Tuning a helical minibinder against an OmpH family protein

An aspartate stands out on the helical surface of this target, a negative charge set among leucines and met by a lysine and an arginine of the starting binder. The target is an OmpH family outer membrane protein from Flavobacteriales, possibly a single domain of it, and the binder is a 71-residue miniprotein that lays two helices against it.

Target sequence: MKTLQLLLLLVTFSVSAQTTQTKVGTIDIDFVLSQMPEIVNVQKAVETYGKTLDADLTKKLEAYEKLVQEYTTNDPTYTILQRKTMQDSILNVETNINKFQQNAQKLITIKRDEELSPLYEKIGRSLEKVAKAQKYTQVMERTSNLVYIDNNFDLTLAVLNDMGIEVKEEE

Starting binder sequence: MTELEIIEMLKEQAKARFKQILKEKDEELEEAGGDVFKSIDIYLEKFDQRAEVSKTFFDLANLEQEVKEAQ

The predicted pose of the binder on its target:
């Protein structure tokens, strides 16, 4: 009877010694994205959109050149008002082309982010599942500012495995 | 060469550079072989380069008009 009471006491001490601790991991989201089969569709969509922007810019530049040629051809016969009107039209087309070009970089970035959004959602679901199963309290994105991580605390491969993605080494 | 002849030469150089950037874009995209991040970086870089060249061209066109009006 005293030996059983001692065993029960040892069990209670073991339960009382359990504590919750912070466990911080990392994930390389860009690498996970690069390994997802859907990434090819993102590339095609962004490439197609970029080609549309290139075609639109080409049309705008062609329209500009035609307007300048019309101005040059007809300039000797313009009234003062007609010449001013044509000069203003050329400047308006120039302004619109400049605005279009300034926005094109933003438009490509927006398109990329739209196409990546469902991939980020898949990563997030897998990361939550893996992080909970391995009892992580926080997971940080692995960036160039992260100087050191123990590889046992990096979740990149675990997330890829949960998603059914096999990573092949290359040289 | 006159001022106007120099400006016209520089405008033609800007147009040639614009067309060359488009050719470089297509060649670099083909060489990227479907690498998504390389392809996106190429698009961003080539749009930025073309915007700079177009600004130069329009600045030259505006300068050309100012020189013509001064004569």
């Amino acid at each position: 009877m005293k030996t059983l009471q001692l065993l029960l006491l040892l069990v209670t001490f073991s339960v009382s010694a359990q504590t919750t601790q912070t466990k911080v991991g990392t994930i390389d989201i860009d690498f996970v994205l690069s390994q997802m089969p859907e990434i090819v569709n993102v590339q095609k969509a962004v490439e197609t959109y970029g080609k549309t922007l290139d075609a639109d810019l080409t049309k705008k530049l062609e329209a500009y050149e035609k307007l300048v040629q019309e101005y040059t051809t007809n300039d000797p016969t313009y009234t003062i008002l007609q010449r001013k009107t044509m000069q203003d039209s050329i400047l308006n087309v120039e302004t619109n082309i400049n605005k279009f070009q300034q926005n094109a970089q933003k438009l490509i970035t927006i398109k990329r982010d739209e196409e990546l959004s469902p991939l980020y959602e898949k990563i997030g679901r897998s990361l939550e599942k893996v992080a909970k199963a391995q009892k992580y309290t926080q997971v940080m994105e692995r960036t160039s500012n992260l100087v050191y991580i123990d590889n046992n605390f990096d979740l990149t491969l675990a997330v890829l495995n949960d998603m059914g993605i096999e990573v092949k080494e290359e040289e | 060469m006159t001022e106007l002849e120099i400006i016209e030469m520089l405008k033609e150089q800007a147009k040639a550079r614009f067309k060359q950037i488009l050719k470089e874009k297509d060649e670099e995209l083909e060489e990227a072989g479907g690498d998504v991040f390389k392809s996106i970086d190429i698009y961003l870089e080539k749009f930025d380069q073309r915007a700079e060249v177009s600004k130069t061209f329009f600045d030259l066109a505006n300068l050309e008009q100012e020189v013509k009006e001064a004569q």

That aspartate is target Asp54. Binder helix 1 reaches it and the stretch out to target Glu65, while helix 2 presents a long row of mostly hydrophobic side chains. All structures and outcomes here are predictions from a structural model, plausible but untested by experiment. Each mutant is made from, and compared with, the best design so far, called the parent.

1. R50K changes binder Arg50, on helix 2, which forms a salt bridge with target Asp54. Carrying R50K, the binder is predicted to bind worse than the parent. Lys50 still makes the salt bridge, so the contacts do not explain the loss, and keeping the charge is evidently not enough.

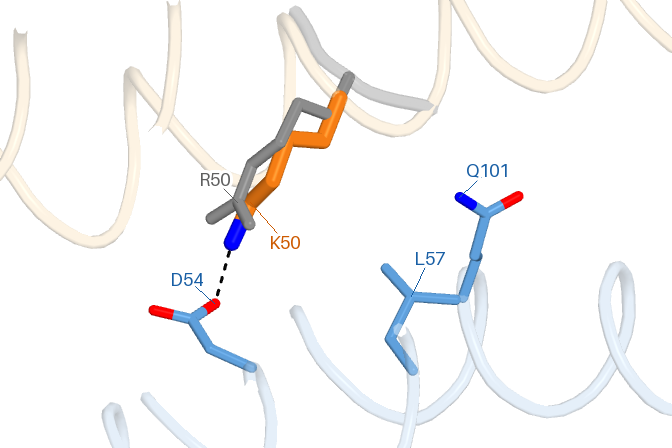
R50K, with the old side chain in gray, the new one in orange, and target Asp54, Leu57 and Gln101 in blue. Throughout, dashed lines are the polar contacts of just the one model drawn; only those that persist from model to model count as bonds in the text.

2. R50P replaces the same arginine, the partner of target Asp54, with proline. Predicted binding deteriorates sharply versus the parent. No reliable pose emerges for this mutant. Proline lacks the backbone amide hydrogen that a helix needs, so it probably disrupts helix 2 in the middle of the interface.

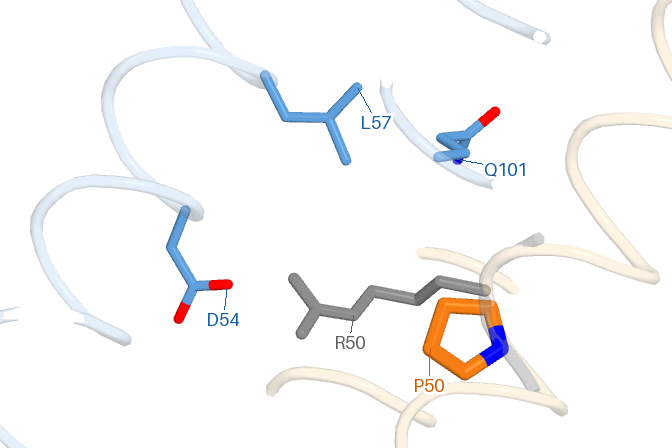
R50P laid onto the parent's pose, with target Asp54, Leu57 and Gln101.

3. R50M exchanges Arg50, and its salt bridge to target Asp54, for an uncharged, flexible side chain. The computed outcome for engagement of the target is a large improvement, and this mutant becomes the parent. Met50 only grazes target Asp54, Leu57 and Gln101. Elsewhere, binder Leu22 now rests on Asp54 and binder Lys15 on target Glu65, although binder Glu12 also nears the like charge of Glu65. Methionine may suit this partly nonpolar spot better than a charged residue, letting helix 1 settle closer.

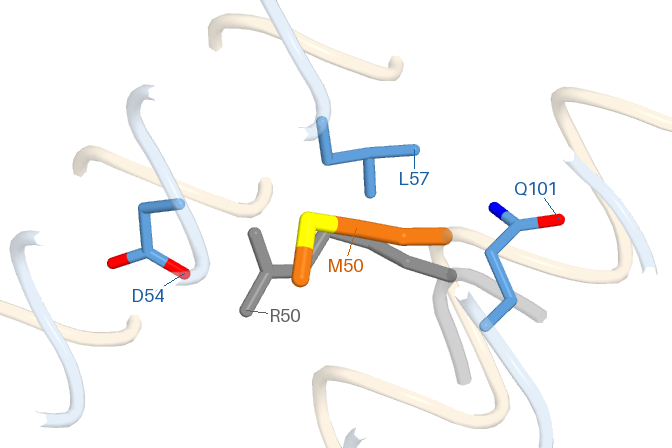
R50M beside target Asp54, Leu57 and Gln101.

4. M50F puts an aromatic ring in place of Met50, which lightly touches target Asp54, Leu57 and Gln101. My read of the prediction is a probable loss in affinity, so methionine stays. Phe50 lies against Leu57 and makes a backbone hydrogen bond to Gln101. Binder Phe37 gains contact with target Arg112, but binder Lys15 loses its packing against target Glu65. The rigid ring may fit less easily than methionine, even though its own contacts look closer.

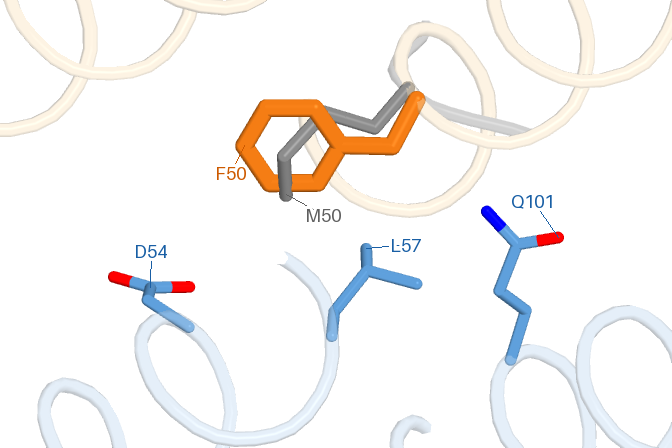
M50F beside target Asp54, Leu57 and Gln101.

5. Here F37D is examined, at a helix 2 position where phenylalanine leans on target Leu33 and Leu116. Modelled binding is essentially unaffected, and the parent is kept. Asp37 forms a salt bridge with target Arg112 but sits near the negative charge of target Asp30. The new attraction may roughly offset that repulsion and the lost hydrophobic contact.

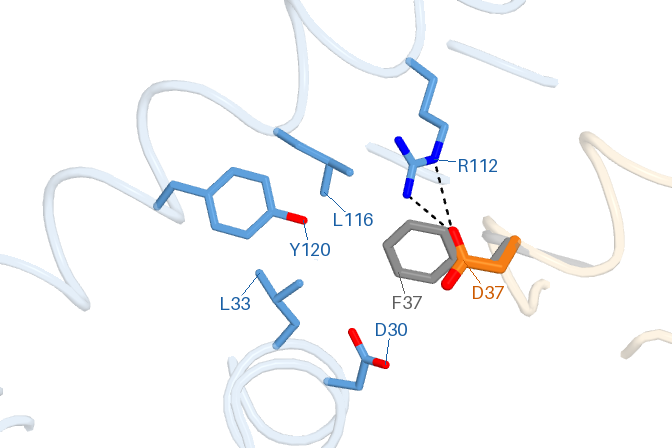
F37D among target Asp30, Leu33, Arg112, Leu116 and Tyr120.

6. F58Y adds a hydroxyl to binder Phe58, which nestles among target Leu61, Tyr64, Glu94 and Ile97 farther along helix 2. My guess from the model is that it greatly weakens binding. Tyr58 touches the same residues, so the contacts offer no explanation. One possibility is that the hydroxyl is shielded from water without finding a hydrogen bond partner.

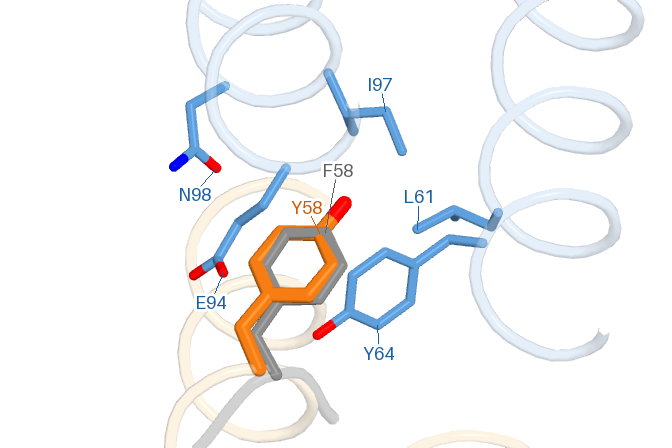
F58Y among target Leu61, Tyr64, Glu94, Ile97 and Asn98.

7. K15N shortens and neutralizes binder Lys15, on helix 1, which lies along target Glu65 and forms a salt bridge with it. Carrying K15N, the binder is expected to bind far worse than the parent. Asn15 keeps only a hydrogen bond to Glu65. Binder Gln65 and Glu69 gain hydrogen bonds to target Tyr71 and Gln87, and binder Glu12 leaves its like-charged neighbor, but binder Val36 loses target Arg112 and binder Phe58 loses target Leu61. These scattered shifts suggest that the lysine helps hold the whole binder in position.

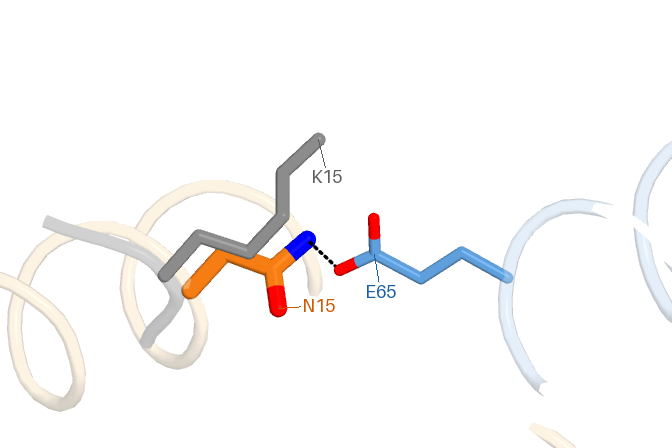
K15N beside target Glu65.

8. K25Q removes the charge of binder Lys25, the helix 1 residue that forms a salt bridge with target Asp54. Predicted binding improves over the parent, and the change is carried forward alongside R50M. Gln25 hydrogen bonds to Asp54. A neutral amide may satisfy the aspartate while costing less than lysine to withdraw from water.

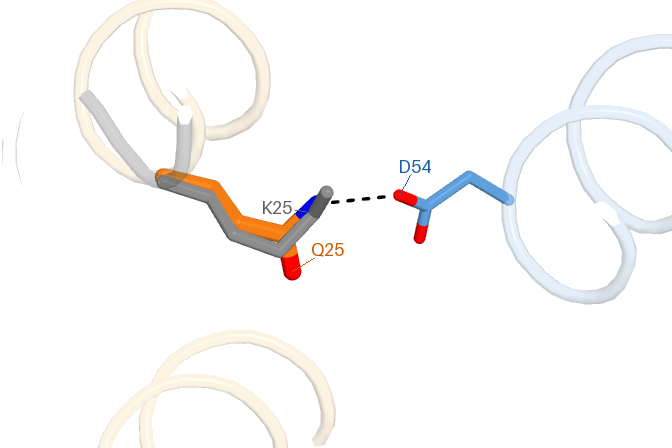
K25Q beside target Asp54.

9. K55Q alters binder Lys55, a helix 2 residue with no lasting contact with the target. The computed outcome for engagement is no real change, so the lysine stays. Gln55 merely brushes target Glu94 and Asn98, and the position is probably too peripheral for this swap to matter.

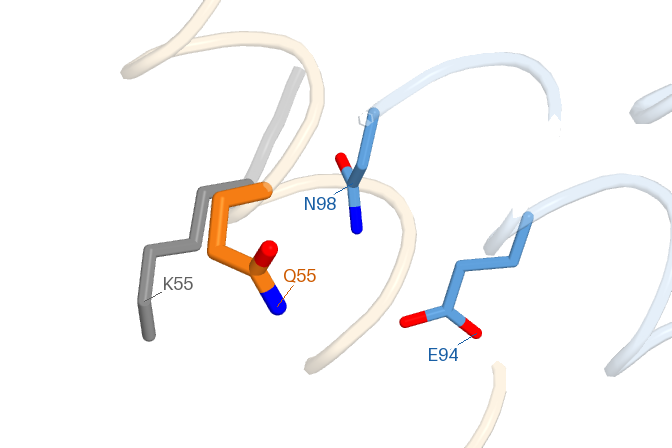
K55Q near target Glu94 and Asn98.

10. S54D places a carboxylate at binder Ser54, on helix 2, whose hydroxyl hydrogen bonds to target Gln101. I read the prediction as a probable large loss in affinity. The new aspartate keeps a hydrogen bond to Gln101 and presses against it and target Leu61. However, binder Ile40 loses target Ile108, and binder Ala61 loses target Tyr64. Burying a charge beside a leucine is likely costly, and the extra bulk may unseat the helix.

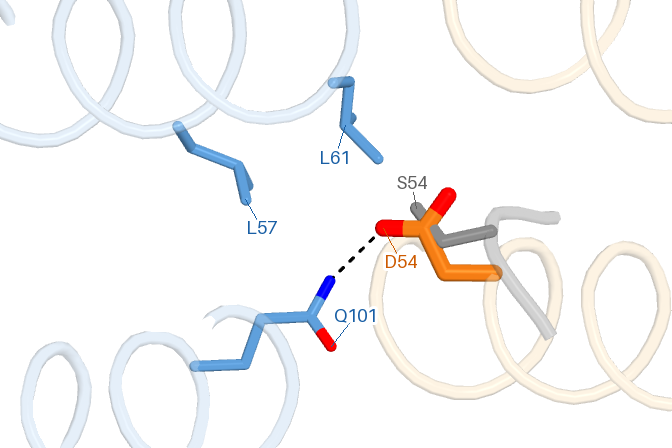
S54D beside target Leu57, Leu61 and Gln101.

11. Here F58L is examined, putting a smaller hydrophobic group where the binder's ring meets target Leu61, Tyr64, Glu94 and Ile97. Modelled binding is diminished by it. Leu58 no longer reaches Leu61, though it keeps the other partners and binder Phe18 picks up target Thr58. Leucine seems to fill this pocket less completely than phenylalanine.

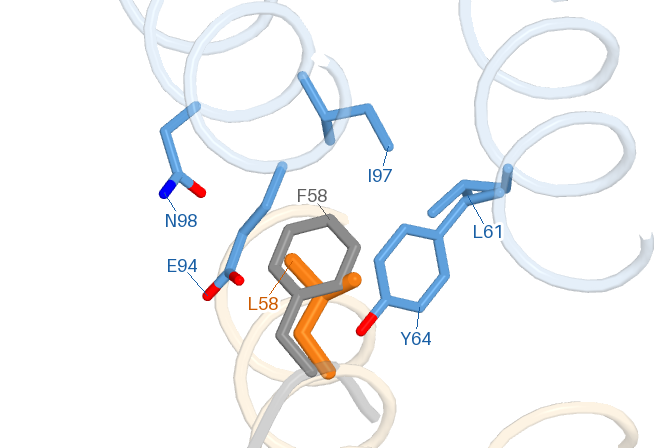
F58L among target Leu61, Tyr64, Glu94, Ile97 and Asn98.

12. Q25F replaces binder Gln25, hydrogen bonded to target Asp54, with a nonpolar ring. Going by the model, my guess is that it weakens binding severely. Phe25 makes only glancing contact with Asp54 and cannot replace the hydrogen bond. The benefit of glutamine therefore seems to depend on staying polar as well as on shedding the charge.

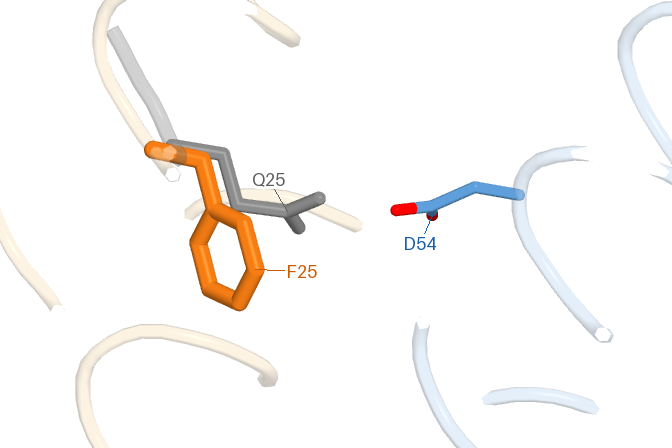
Q25F beside target Asp54.

13. K15Y substitutes tyrosine for the binder lysine that packs and pairs with target Glu65. Carrying K15Y, the binder is predicted to bind far worse than the parent. It adopts a different pose, with Tyr15 against target Thr72. As with asparagine, the salt bridge is gone, which supports the idea that this charge pair positions the binder.

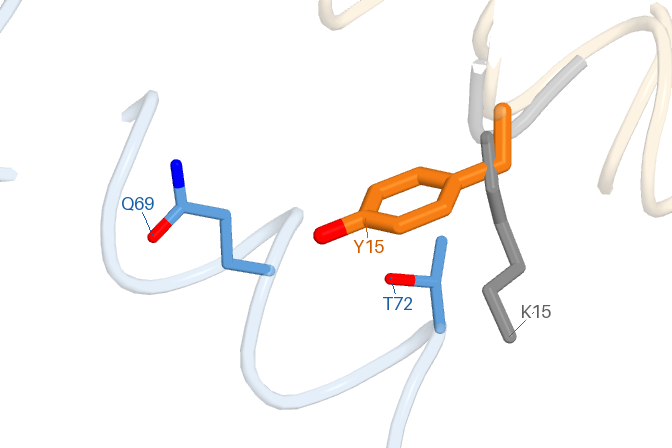
K15Y, with the parent laid onto the new pose, near target Gln69 and Thr72.

14. V36L enlarges binder Val36, which sits at the start of helix 2 against target Ile39, Val42, Gln43 and Arg112. Computed binding holds steady versus the parent, and the change is not kept. Leu36 retains Val42 and Arg112 while trading Ile39 and Gln43 for target Val46 and Leu116. This patch appears broad enough to accept either aliphatic side chain.

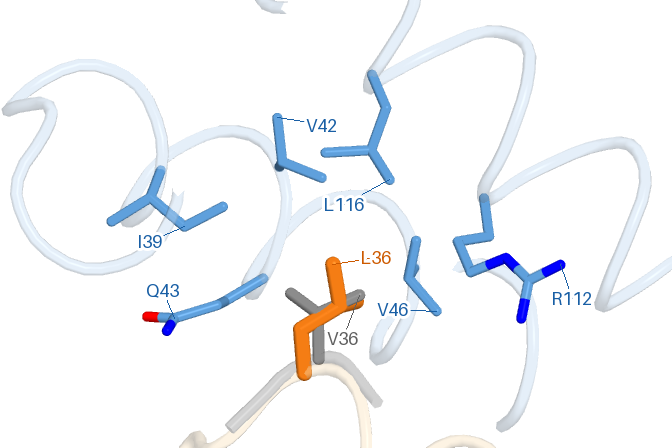
V36L among target Ile39, Val42, Gln43, Val46, Arg112 and Leu116.

15. Y43N shrinks binder Tyr43, on helix 2, which hydrogen bonds to the backbone of target Glu47 and lies over target Gly50 and Ile108. The predicted outcome for engagement is a large loss. The model cannot place this mutant with confidence, so there are no new contacts to interpret. Glycine leaves a hollow on a helix that a ring can cover, and asparagine is probably too short to do that or to reach the backbone.

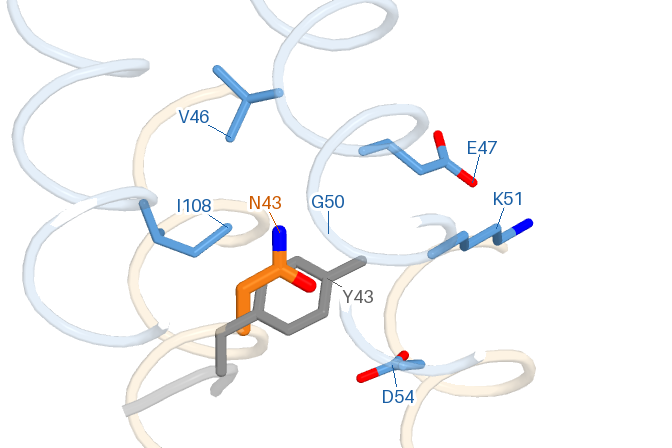
Y43N with target Val46, Glu47, Gly50, Lys51, Asp54 and Ile108.

16. D48E lengthens binder Asp48, a helix 2 residue hydrogen bonded to target Gln105. My read is that it probably makes no real difference to predicted affinity, and the parent stands. Glu48 loses the hydrogen bond and only skims Gln105. That bond likely contributes little, as is common where water can compete.

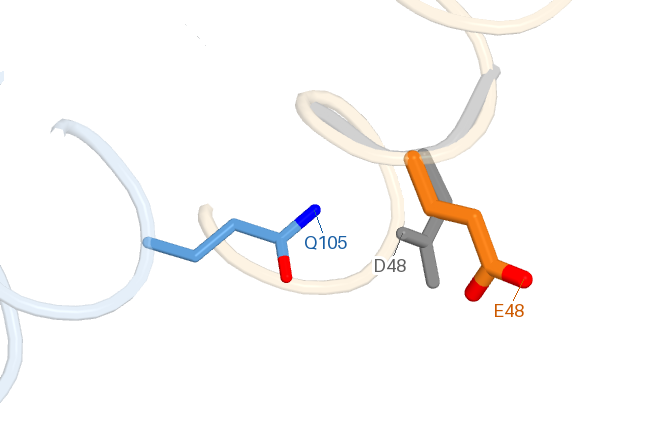
D48E beside target Gln105.

17. Here F58N is examined, setting a small amide where binder Phe58 contacts target Leu61, Tyr64, Glu94 and Ile97. Modelled binding is greatly diminished. The pose shifts, and Asn58 hydrogen bonds to target Tyr71 and rests on target Gln87. Far along the helix, binder Phe37 loses target Leu33 and Leu116, and binder Phe47 loses target Gln105. Emptying the pocket apparently removes an anchor for all of helix 2.

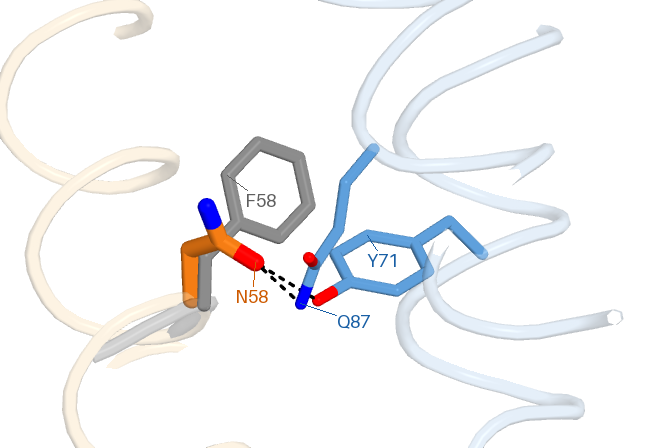
F58N, with the parent laid onto the new pose, near target Tyr71 and Gln87.

18. F58R brings a long, positive side chain to the pocket where Phe58 touches target Leu61, Tyr64, Glu94 and Ile97. My guess from the prediction is that it weakens binding, so the parent is kept. Arg58 lies against Tyr64 and Glu94, forms a salt bridge with Glu94 and hydrogen bonds to target Asn98, but gives up Leu61 and Ile97. Binder Ser54 gains contact with Leu61, while binder Ala61 loses Tyr64. The polar bonds seem to repay only part of the lost hydrophobic packing.

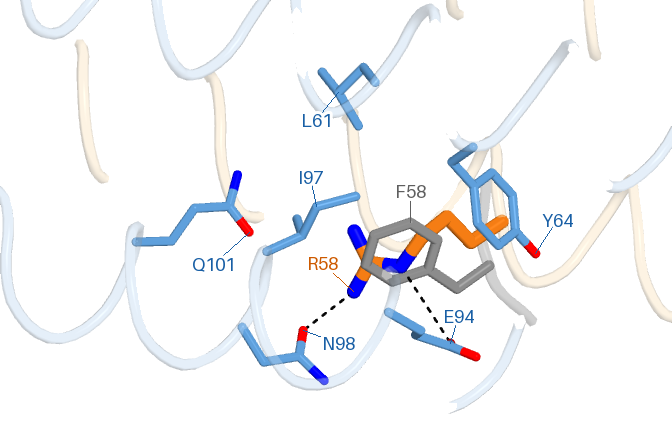
F58R among target Leu61, Tyr64, Glu94, Ile97, Asn98 and Gln101.

The best design overall is K25Q/R50M. It is predicted to bind far better than the starting binder, and its interface is modelled with confidence. In it, binder Gln25 hydrogen bonds to target Asp54 and binder Met50 rests against target Leu57.

Final binder sequence: MTELEIIEMLKEQAKARFKQILKEQDEELEEAGGDVFKSIDIYLEKFDQMAEVSKTFFDLANLEQEVKEAQ

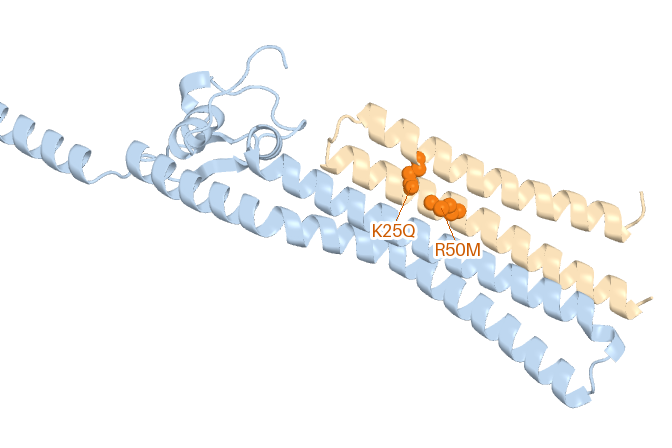
The whole final complex, with the target in pale blue, the binder in pale orange and the side chains of K25Q/R50M as orange spheres.

Around target Asp54, the predictions favor uncharged binder residues: a hydrogen bond donor such as glutamine at position 25, and a flexible nonpolar side chain such as methionine at position 50. At target Glu65 they favor keeping the salt bridge from binder Lys15, so each charge pair has to be judged in its own surroundings.

Along helix 2, the predicted interface relies on binder Tyr43 over target Gly50, the small, neutral binder Ser54 beside target Gln101, and binder Phe58 in the pocket of target Leu61, Tyr64, Glu94 and Ile97. Binder Phe18, Ile40, Leu44 and Phe47 add packing but are untested, while binder positions 36, 37, 48 and 55 each tolerate the one change tried.

On the binder, the predictions argue against proline, lysine or phenylalanine at 50, phenylalanine at 25, aspartate at 54, and giving up the charge at 15 or the ring at 43. At 58, every replacement tried is expected to bind worse than phenylalanine, even one as similar as tyrosine.